Client: The target is the copper chaperone CopZ from Maribacter: MGIKLFISFFFLSALSFSDISAQESTSKIVMQTPNNITHATIAIDGMACQEGCANKIGANLKEAKGVLSADISFENKNGIIVFDPTVIGLEEIEHIITNTKFNNYVYTIKSIQINKE

The starting nanobody, numbered sequentially, is: EVQLVESGGGLVQPGGSLRLSCTTSTSLNLLASLGWYRQAPGKQRELVASIRLLSGINYADSMKGRFTISRDNARNTVFLEMNNLTTEDTAVYYCNAGEFTVTGGEEDYWGQGTQVTVSS

Here is the predicted structure of the unmutated complex.
């Protein structure tokens, strides 16, 4: 008991189409850090020494919420401040610098450079 | 990129007052400057008022005493309060913001503007 029967078959090719990659970033590509930490280099006039002027400004900045670090240099006439811009802004940083009290020195900001990540 | 959206323009009679608002897409905490400019038909864009971090508030001479610039950092909003308006104040008013760059300069950003028309 066994009879062979022919198969009629019709193939229609199912062409799978490659998925379109939409993973290309559509936002502007910038060198970014995950935390959006901001680095400011602030030129500071009016400091007379490292131990009195610069270190006092640095101490006051480090006490502010949102300031991660503050490296104030009398030799370079500047400060490098790392901060979280969602917590503290340039206006408050400027006020801390210019309102720092040490003798009768007057501190002013000459320029600001910003690197955002 | 900083995006700026102006509002509060409209039609006002001579002698009237108007308050313009500008909402920014970024925190005012990082901006070097905030300002209002205007452009009347056939004229160049001119400064009205600015707030600069390092040099304070400045007004064009003809606006002094009539216009007041201010800001609300919590709302990312800059205001221009305009009093005693005349027909010569008819213009498109633009919000401007400046950001510090890595080289120590500033990069300017502009809104699309809001129309102010002073007419009896």
């Amino acid at each position: 008991m066994g009879i062979k029967l022919f198969i009629s078959f019709f193939f229609l090719s199912a062409l799978s189409f490659s998925d379109i990659s939409a993973q290309e970033s559509t936002s502007k590509i910038v060198m970014q850090t995950p935390n959006n930490i901001t680095h400011a280099t602030i030129a500071i006039d009016g400091m007379a020494c490292q131990e009195g002027c610069a270190n006092k400004i640095g101490a006051n900045l480090k006490e502010a919420k949102g300031v991660l670090s503050a490296d104030i240099s009398f030799e370079n006439k500047n400060g490098i401040i790392v901060f979280d811009p969602t917590v503290i802004g340039l206006e408050e940083i400027e006020h801390i610098i210019t309102n720092t009290k040490f003798n009768n020195y007057v501190y002013t900001i000459k320029s600001i450079q910003i690197n955002k990540e | 990129e900083v995006q700026l959206v102006e509002s509060g323009g409209g039609l006002v009679q001579p002698g009237g007052s108007l308050r313009l608002s500008c909402t920014t897409s970024t925190s005012l905490n990082l901006l070097a400057s905030l300002g209002w400019y205007r452009q009347a038909p056939g004229k160049q864009r001119e400064l009205v008022a600015s707030i600069r971090l390092l040099s304070g508030i400045n007004y064009a001479d003809s606006m002094k005493g009539r216009f007041t610039i201010s800001r609300d950092n919590a709302r990312n909003t800059v205001f221009l309060e305009m009093n005693n308006l005349t027909t010569e104040d008819t213009a498109v008013y633009y919000c401007n913001a400046g950001e510090f760059t890595v080289t120590g300069g500033e990069e300017d950003y502009w809104g699309q503007g809001t129309q102010v028309t002073v007419s009896s």

Consultant: All structures and effects on binding here are computed, not measured.

Client: What does L53M do in the binder's CDR2?

Consultant: It is disfavored by the calculation. The leucine rests against target L90 and E91, whereas the methionine candidate cannot be placed reliably. A longer, more flexible chain may fit this helix less well. The starting sequence remains the working design.

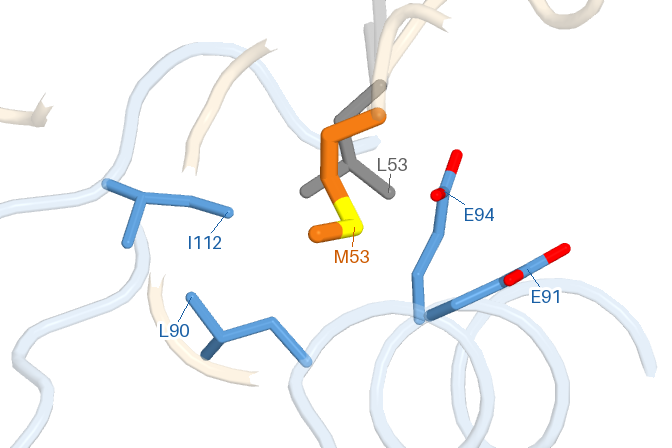
L53M near target L90, E91 and E94, with the old side chain gray, the new one orange and target residues blue. The close-ups each come from a single predicted structure, whose polar contacts are dashed; a bond that most other predictions lack is treated as absent in the text.

Client: And L54F next door?

Consultant: The calculation is indifferent, so L54 stays. Leucine contacts target I109, and phenylalanine also reaches E94 and I112. Elsewhere, binder T26 gains a hydrogen bond to target K116, while binder V102 leaves target N115. Touching more surface brings no net benefit.

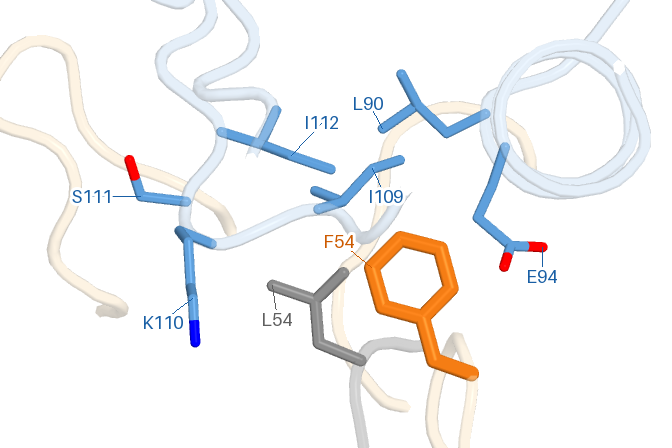
L54F beside target E94, I109 and I112.

Client: What about L53F with F100L in CDR3?

Consultant: That candidate is strongly disfavored. Binder F100 normally lies against target L90, I112 and I114, sharing L90 with binder L53. Swapping their side chains leaves no dependable binding geometry, suggesting that shape matters as well as hydrophobicity, though neither substitution can be blamed alone.

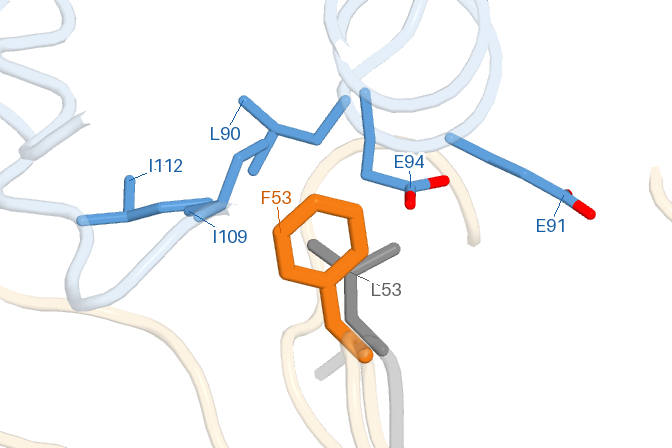
L53F overlaid on the earlier design's pose, near target L90, E91 and E94.

Client: How does V102S fare in CDR3?

Consultant: The calculation favors it, and it enters the working design. Valine leans on target N115, while serine only grazes Q113, I114 and N115. A small polar residue may suit this spot, but the contacts do not explain the gain.

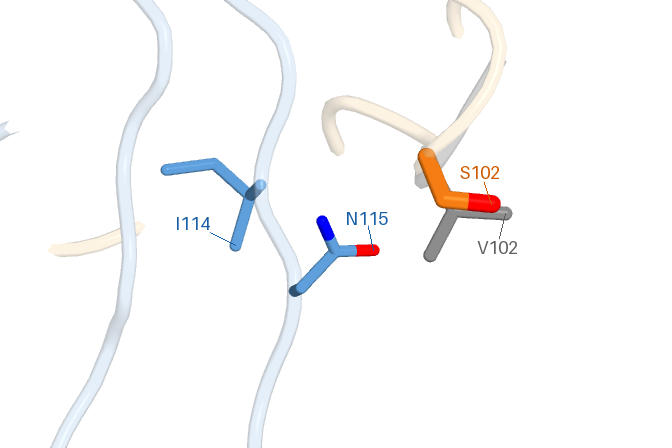
V102S beside target I114 and N115.

Client: And E99Q with T101F in that loop?

Consultant: The pair is disfavored and dropped. Glutamine lacks the charge for binder E99's salt bridge with target K116. Binder T101's backbone hydrogen bond to target I114 also disappears, with phenylalanine merely brushing Q113 and I114. Either loss could matter.

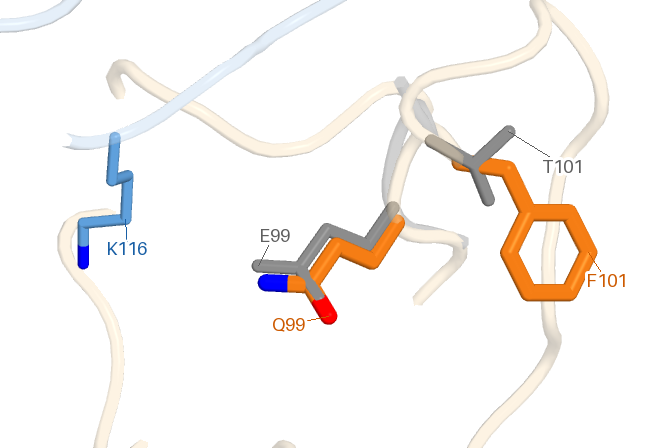
E99Q and T101F with target K116.

Client: What happens with T103V?

Consultant: The calculation shows no real preference, so T103 stays. Both side chains only skim target Q113, so the threonine hydroxyl seems to contribute little.

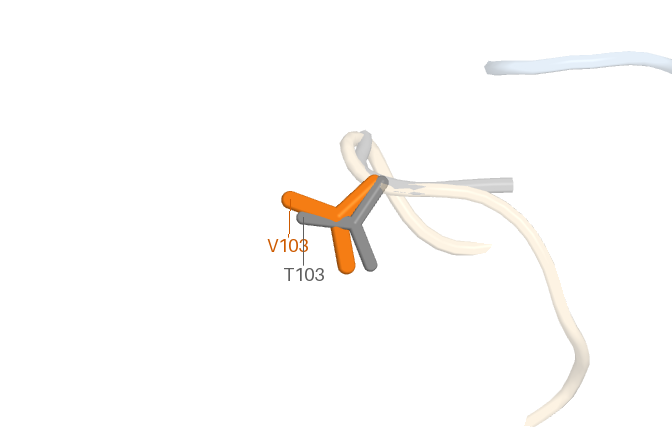
T103V, with no target residue close enough to draw.

Client: And T103H?

Consultant: It comes out about even and is not kept. The larger histidine has the same glancing contact with target Q113, as expected at the interface's fringe.

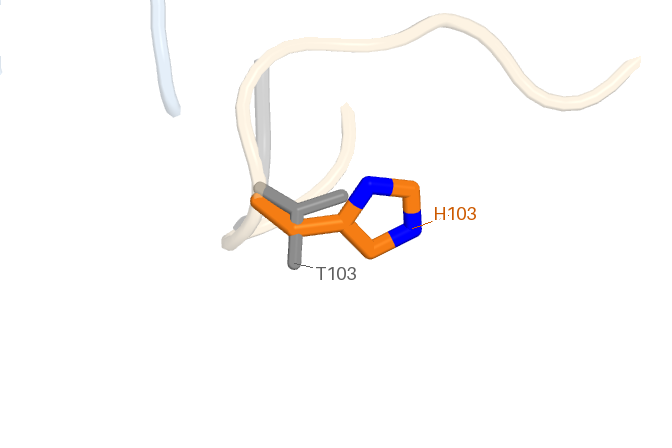
T103H, with no target residue near enough to show.

Client: What does F100M do?

Consultant: The calculation strongly disfavors it. Without the ring against target L90, I112 and I114, no trustworthy complex emerges. Methionine is hydrophobic too, but probably cannot replace that broad, rigid surface.

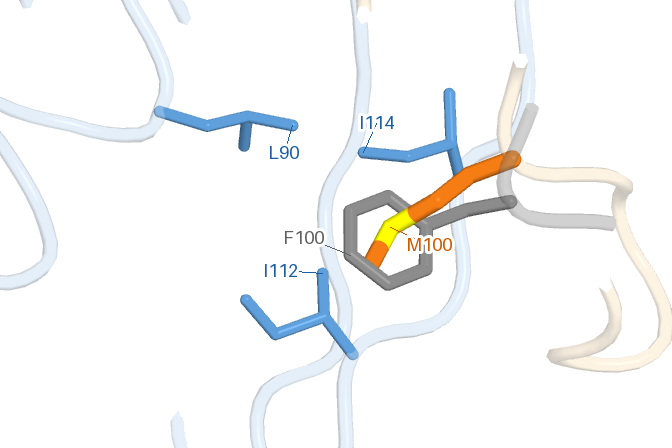
F100M near target L90, I112 and I114.

Client: How about L30M in CDR1?

Consultant: This substitution is strongly favored and joins the working design. Leucine contacts target T38, F83 and P85; methionine trades T38 for G89 and L90. Binder N29 gives up contacts with target P85 and G89 but gains a backbone hydrogen bond to E91. Binder L53 shifts from target E91 to E94, and binder L54 reaches target I112. The unbranched chain may let CDR1 settle better against the start of the target helix.

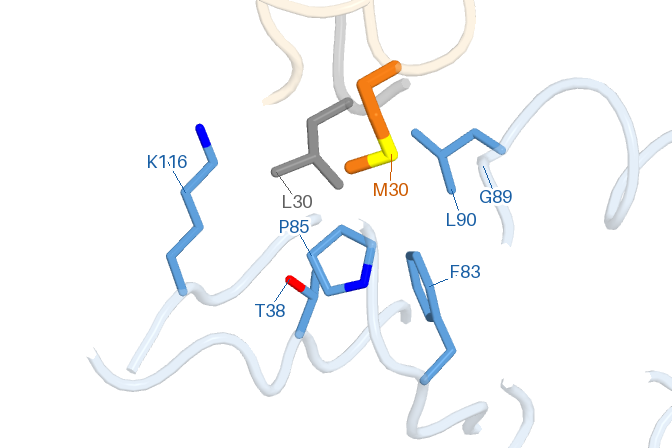
L30M among target T38, F83, P85, G89 and L90.

Client: What about N29A with L53H?

Consultant: They are strongly disfavored together. Alanine touches target E91 but lacks binder N29's backbone hydrogen bonds to target L90 and E91. Histidine hydrogen-bonds to target E94 but loses leucine's hydrophobic contact with L90. The new bond apparently cannot offset these losses, whose separate costs are unknown.

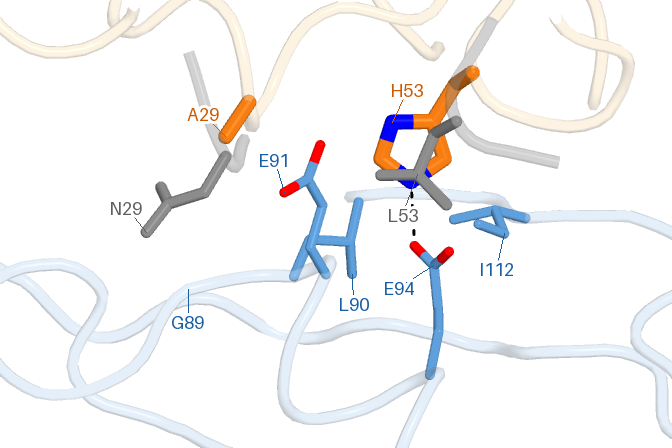
N29A and L53H near target L90, E91 and E94.

Client: And L53V with F100E?

Consultant: The calculation disfavors this candidate heavily, and its placement is uncertain. Valine shortens the side chain that meets target L90 and E94, while glutamate would bring a charge to the hydrophobic patch of L90, I112 and I114. Either could be responsible.

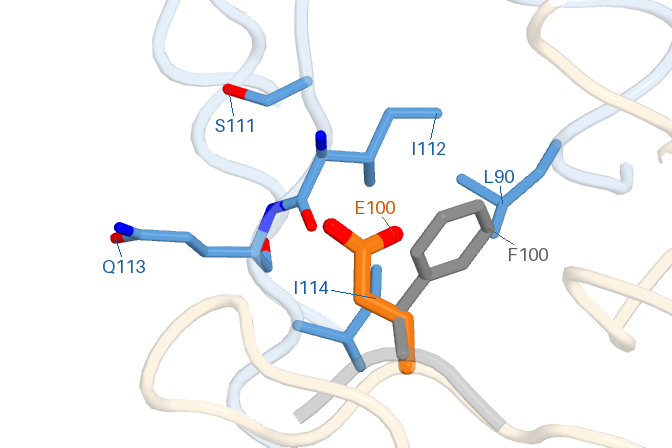
F100E overlaid on the earlier design's pose, near target L90, I112 and I114.

Client: How does L54F fare in the current working design?

Consultant: Now it is strongly disfavored. Leucine already reaches target I109 and I112. Phenylalanine adds E94, while binder L53 moves from target E94 back to E91. The ring, neutral earlier, may disturb the arrangement that comes with binder M30.

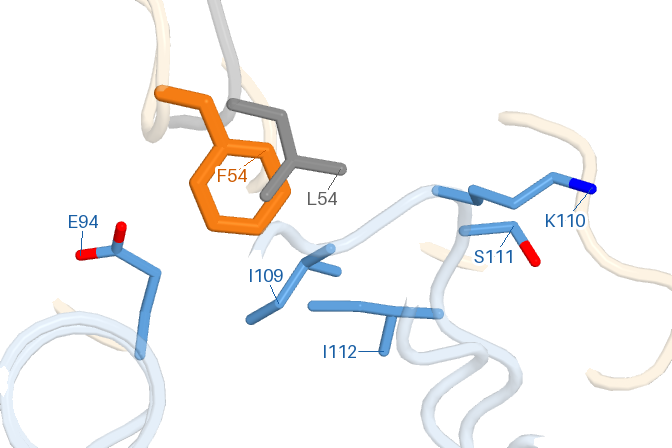
L54F against target E94, I109 and I112.

Client: What if L54F comes with the reversion S102V?

Consultant: That is also strongly disfavored. CDR2 rearranges in the same way, and valine returns to target N115, losing the backbone hydrogen bond that serine now makes with target I114. Since L54F alone is costly, the reversion's share is unclear.

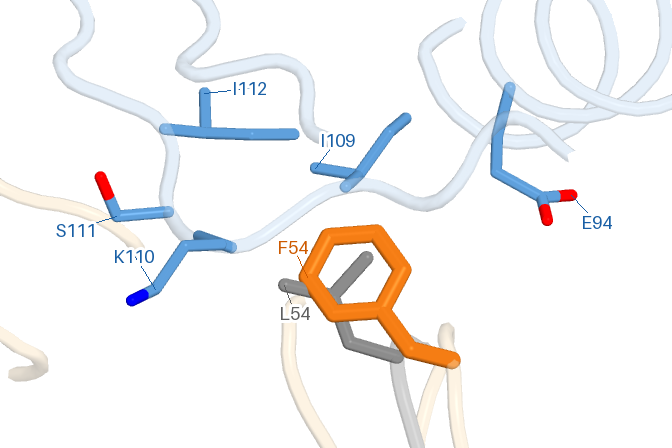
L54F in the paired candidate, near target E94, I109 and I112.

Client: And M30L with F100Y?

Consultant: The calculation disfavors the pair by a wide margin. Tyrosine keeps the ring's contacts with target L90, I112 and I114. Leucine retreats from target G89 and L90 to T38, and binder N29 loses its backbone bond to target E91. That points toward M30L without isolating it.

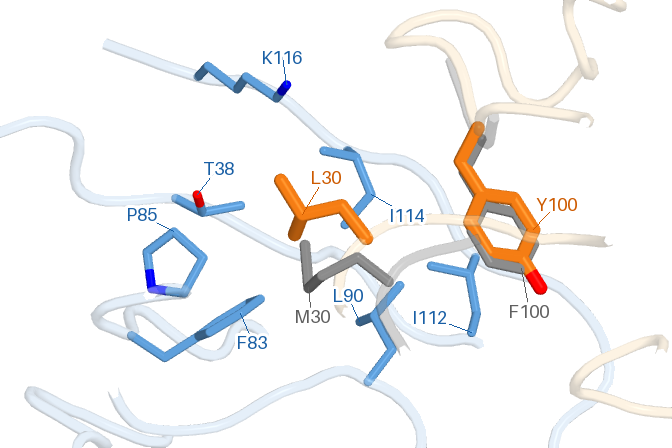
M30L and F100Y with target F83, P85, L90, I112 and I114.

Client: What does N29S do?

Consultant: It is neither favored nor disfavored, so N29 stays. Serine preserves the hydrogen bonds to target L90 and E91. These run between backbones, so loop shape may matter more here than the asparagine's amide.

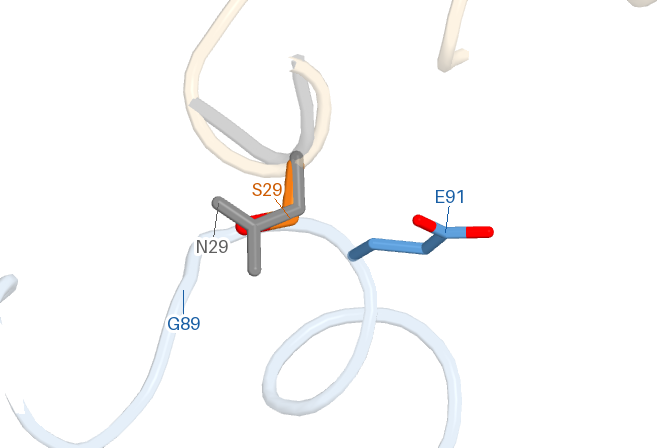
N29S beside target G89 and E91.

Client: How about S27F in CDR1 with F100Y?

Consultant: This candidate is favored and becomes the working design. Serine has no lasting contact, but phenylalanine nestles against target M31, P34, P85 and T86, a largely nonpolar surface suited to a ring. Binder framework residues Q3 and V5 reach target I29, and binder S25 forms a backbone hydrogen bond with target Q32, although binder L54 loses target I112. Tyrosine keeps the old contacts at position 100. The wider interface plausibly explains the gain, but neither substitution is tested alone.

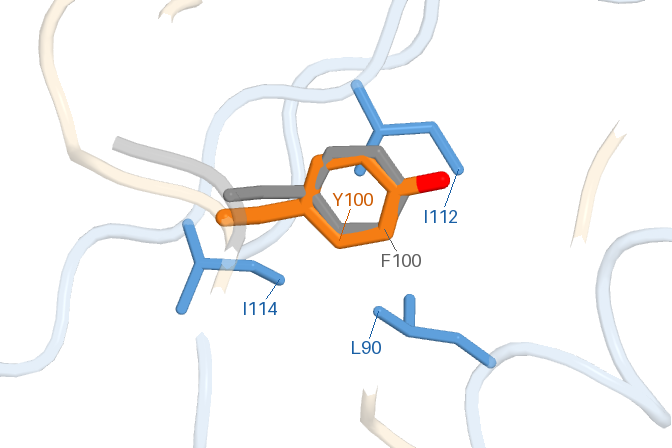
F100Y near target L90, I112 and I114, with the old binder overlaid on the new pose.

Client: And M30L by itself?

Consultant: It is strongly disfavored, so M30 stays. Leucine holds target F83 and P85 but loses G89 and L90. Binder N29 again loses its backbone bond to target E91, and binder L53 and Q3 leave target E94 and I29, respectively. Methionine thus appears to support contacts well beyond its own.

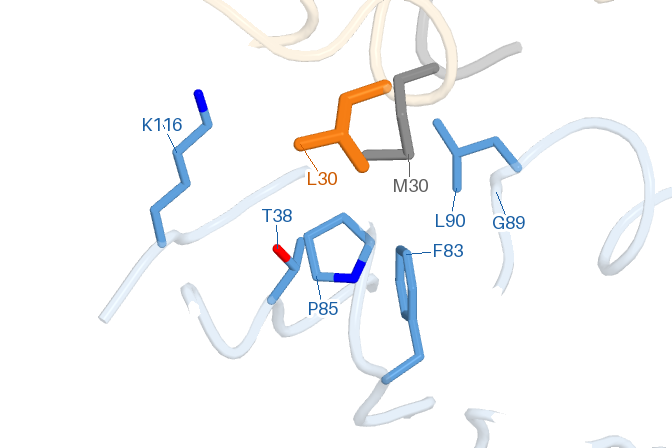
M30L among target F83, P85, G89 and L90.

Client: Which design is best overall?

Consultant: The one carrying S27F, L30M, F100Y and V102S, which has a confidently predicted interface and is strongly favored over the start: EVQLVESGGGLVQPGGSLRLSCTTSTFLNMLASLGWYRQAPGKQRELVASIRLLSGINYADSMKGRFTISRDNARNTVFLEMNNLTTEDTAVYYCNAGEYTSTGGEEDYWGQGTQVTVSS

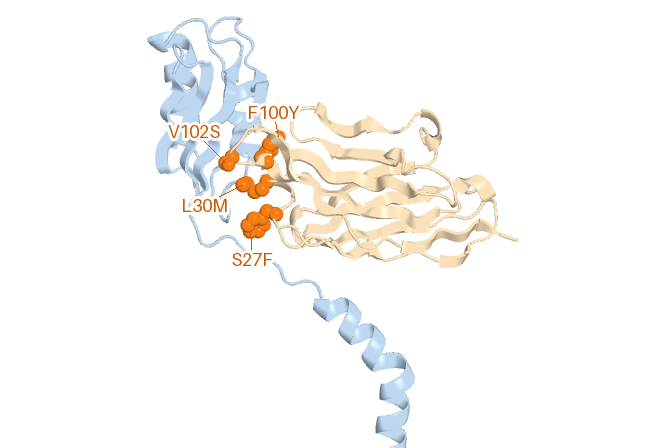
The final complex, with the target pale blue, the binder pale orange and the substituted side chains as orange spheres.

Client: So what does this target want from a binder?

Consultant: The predictions favor surrounding target L90 with well-fitted hydrophobic side chains: methionine at binder position 30, leucine at 53 and an aromatic ring at 100. They also favor serine over valine at 102, and F27, at least alongside Y100.

The favored design keeps backbone hydrogen bonds from binder position 29, where asparagine or serine serves, to target L90 and E91, and from binder T101 and S102 to target I114. Salt bridges join binder R71 to target E91 and binder E99 to target K116. Binder position 103 is tolerant.

For predicted binding, avoid leucine at 30, methionine at 53 or 100, and phenylalanine at 54 once M30 is present. Other replacements of L53, leucine or glutamate at 100, N29A, E99Q and T101F are also suspect, though that evidence comes only from paired substitutions.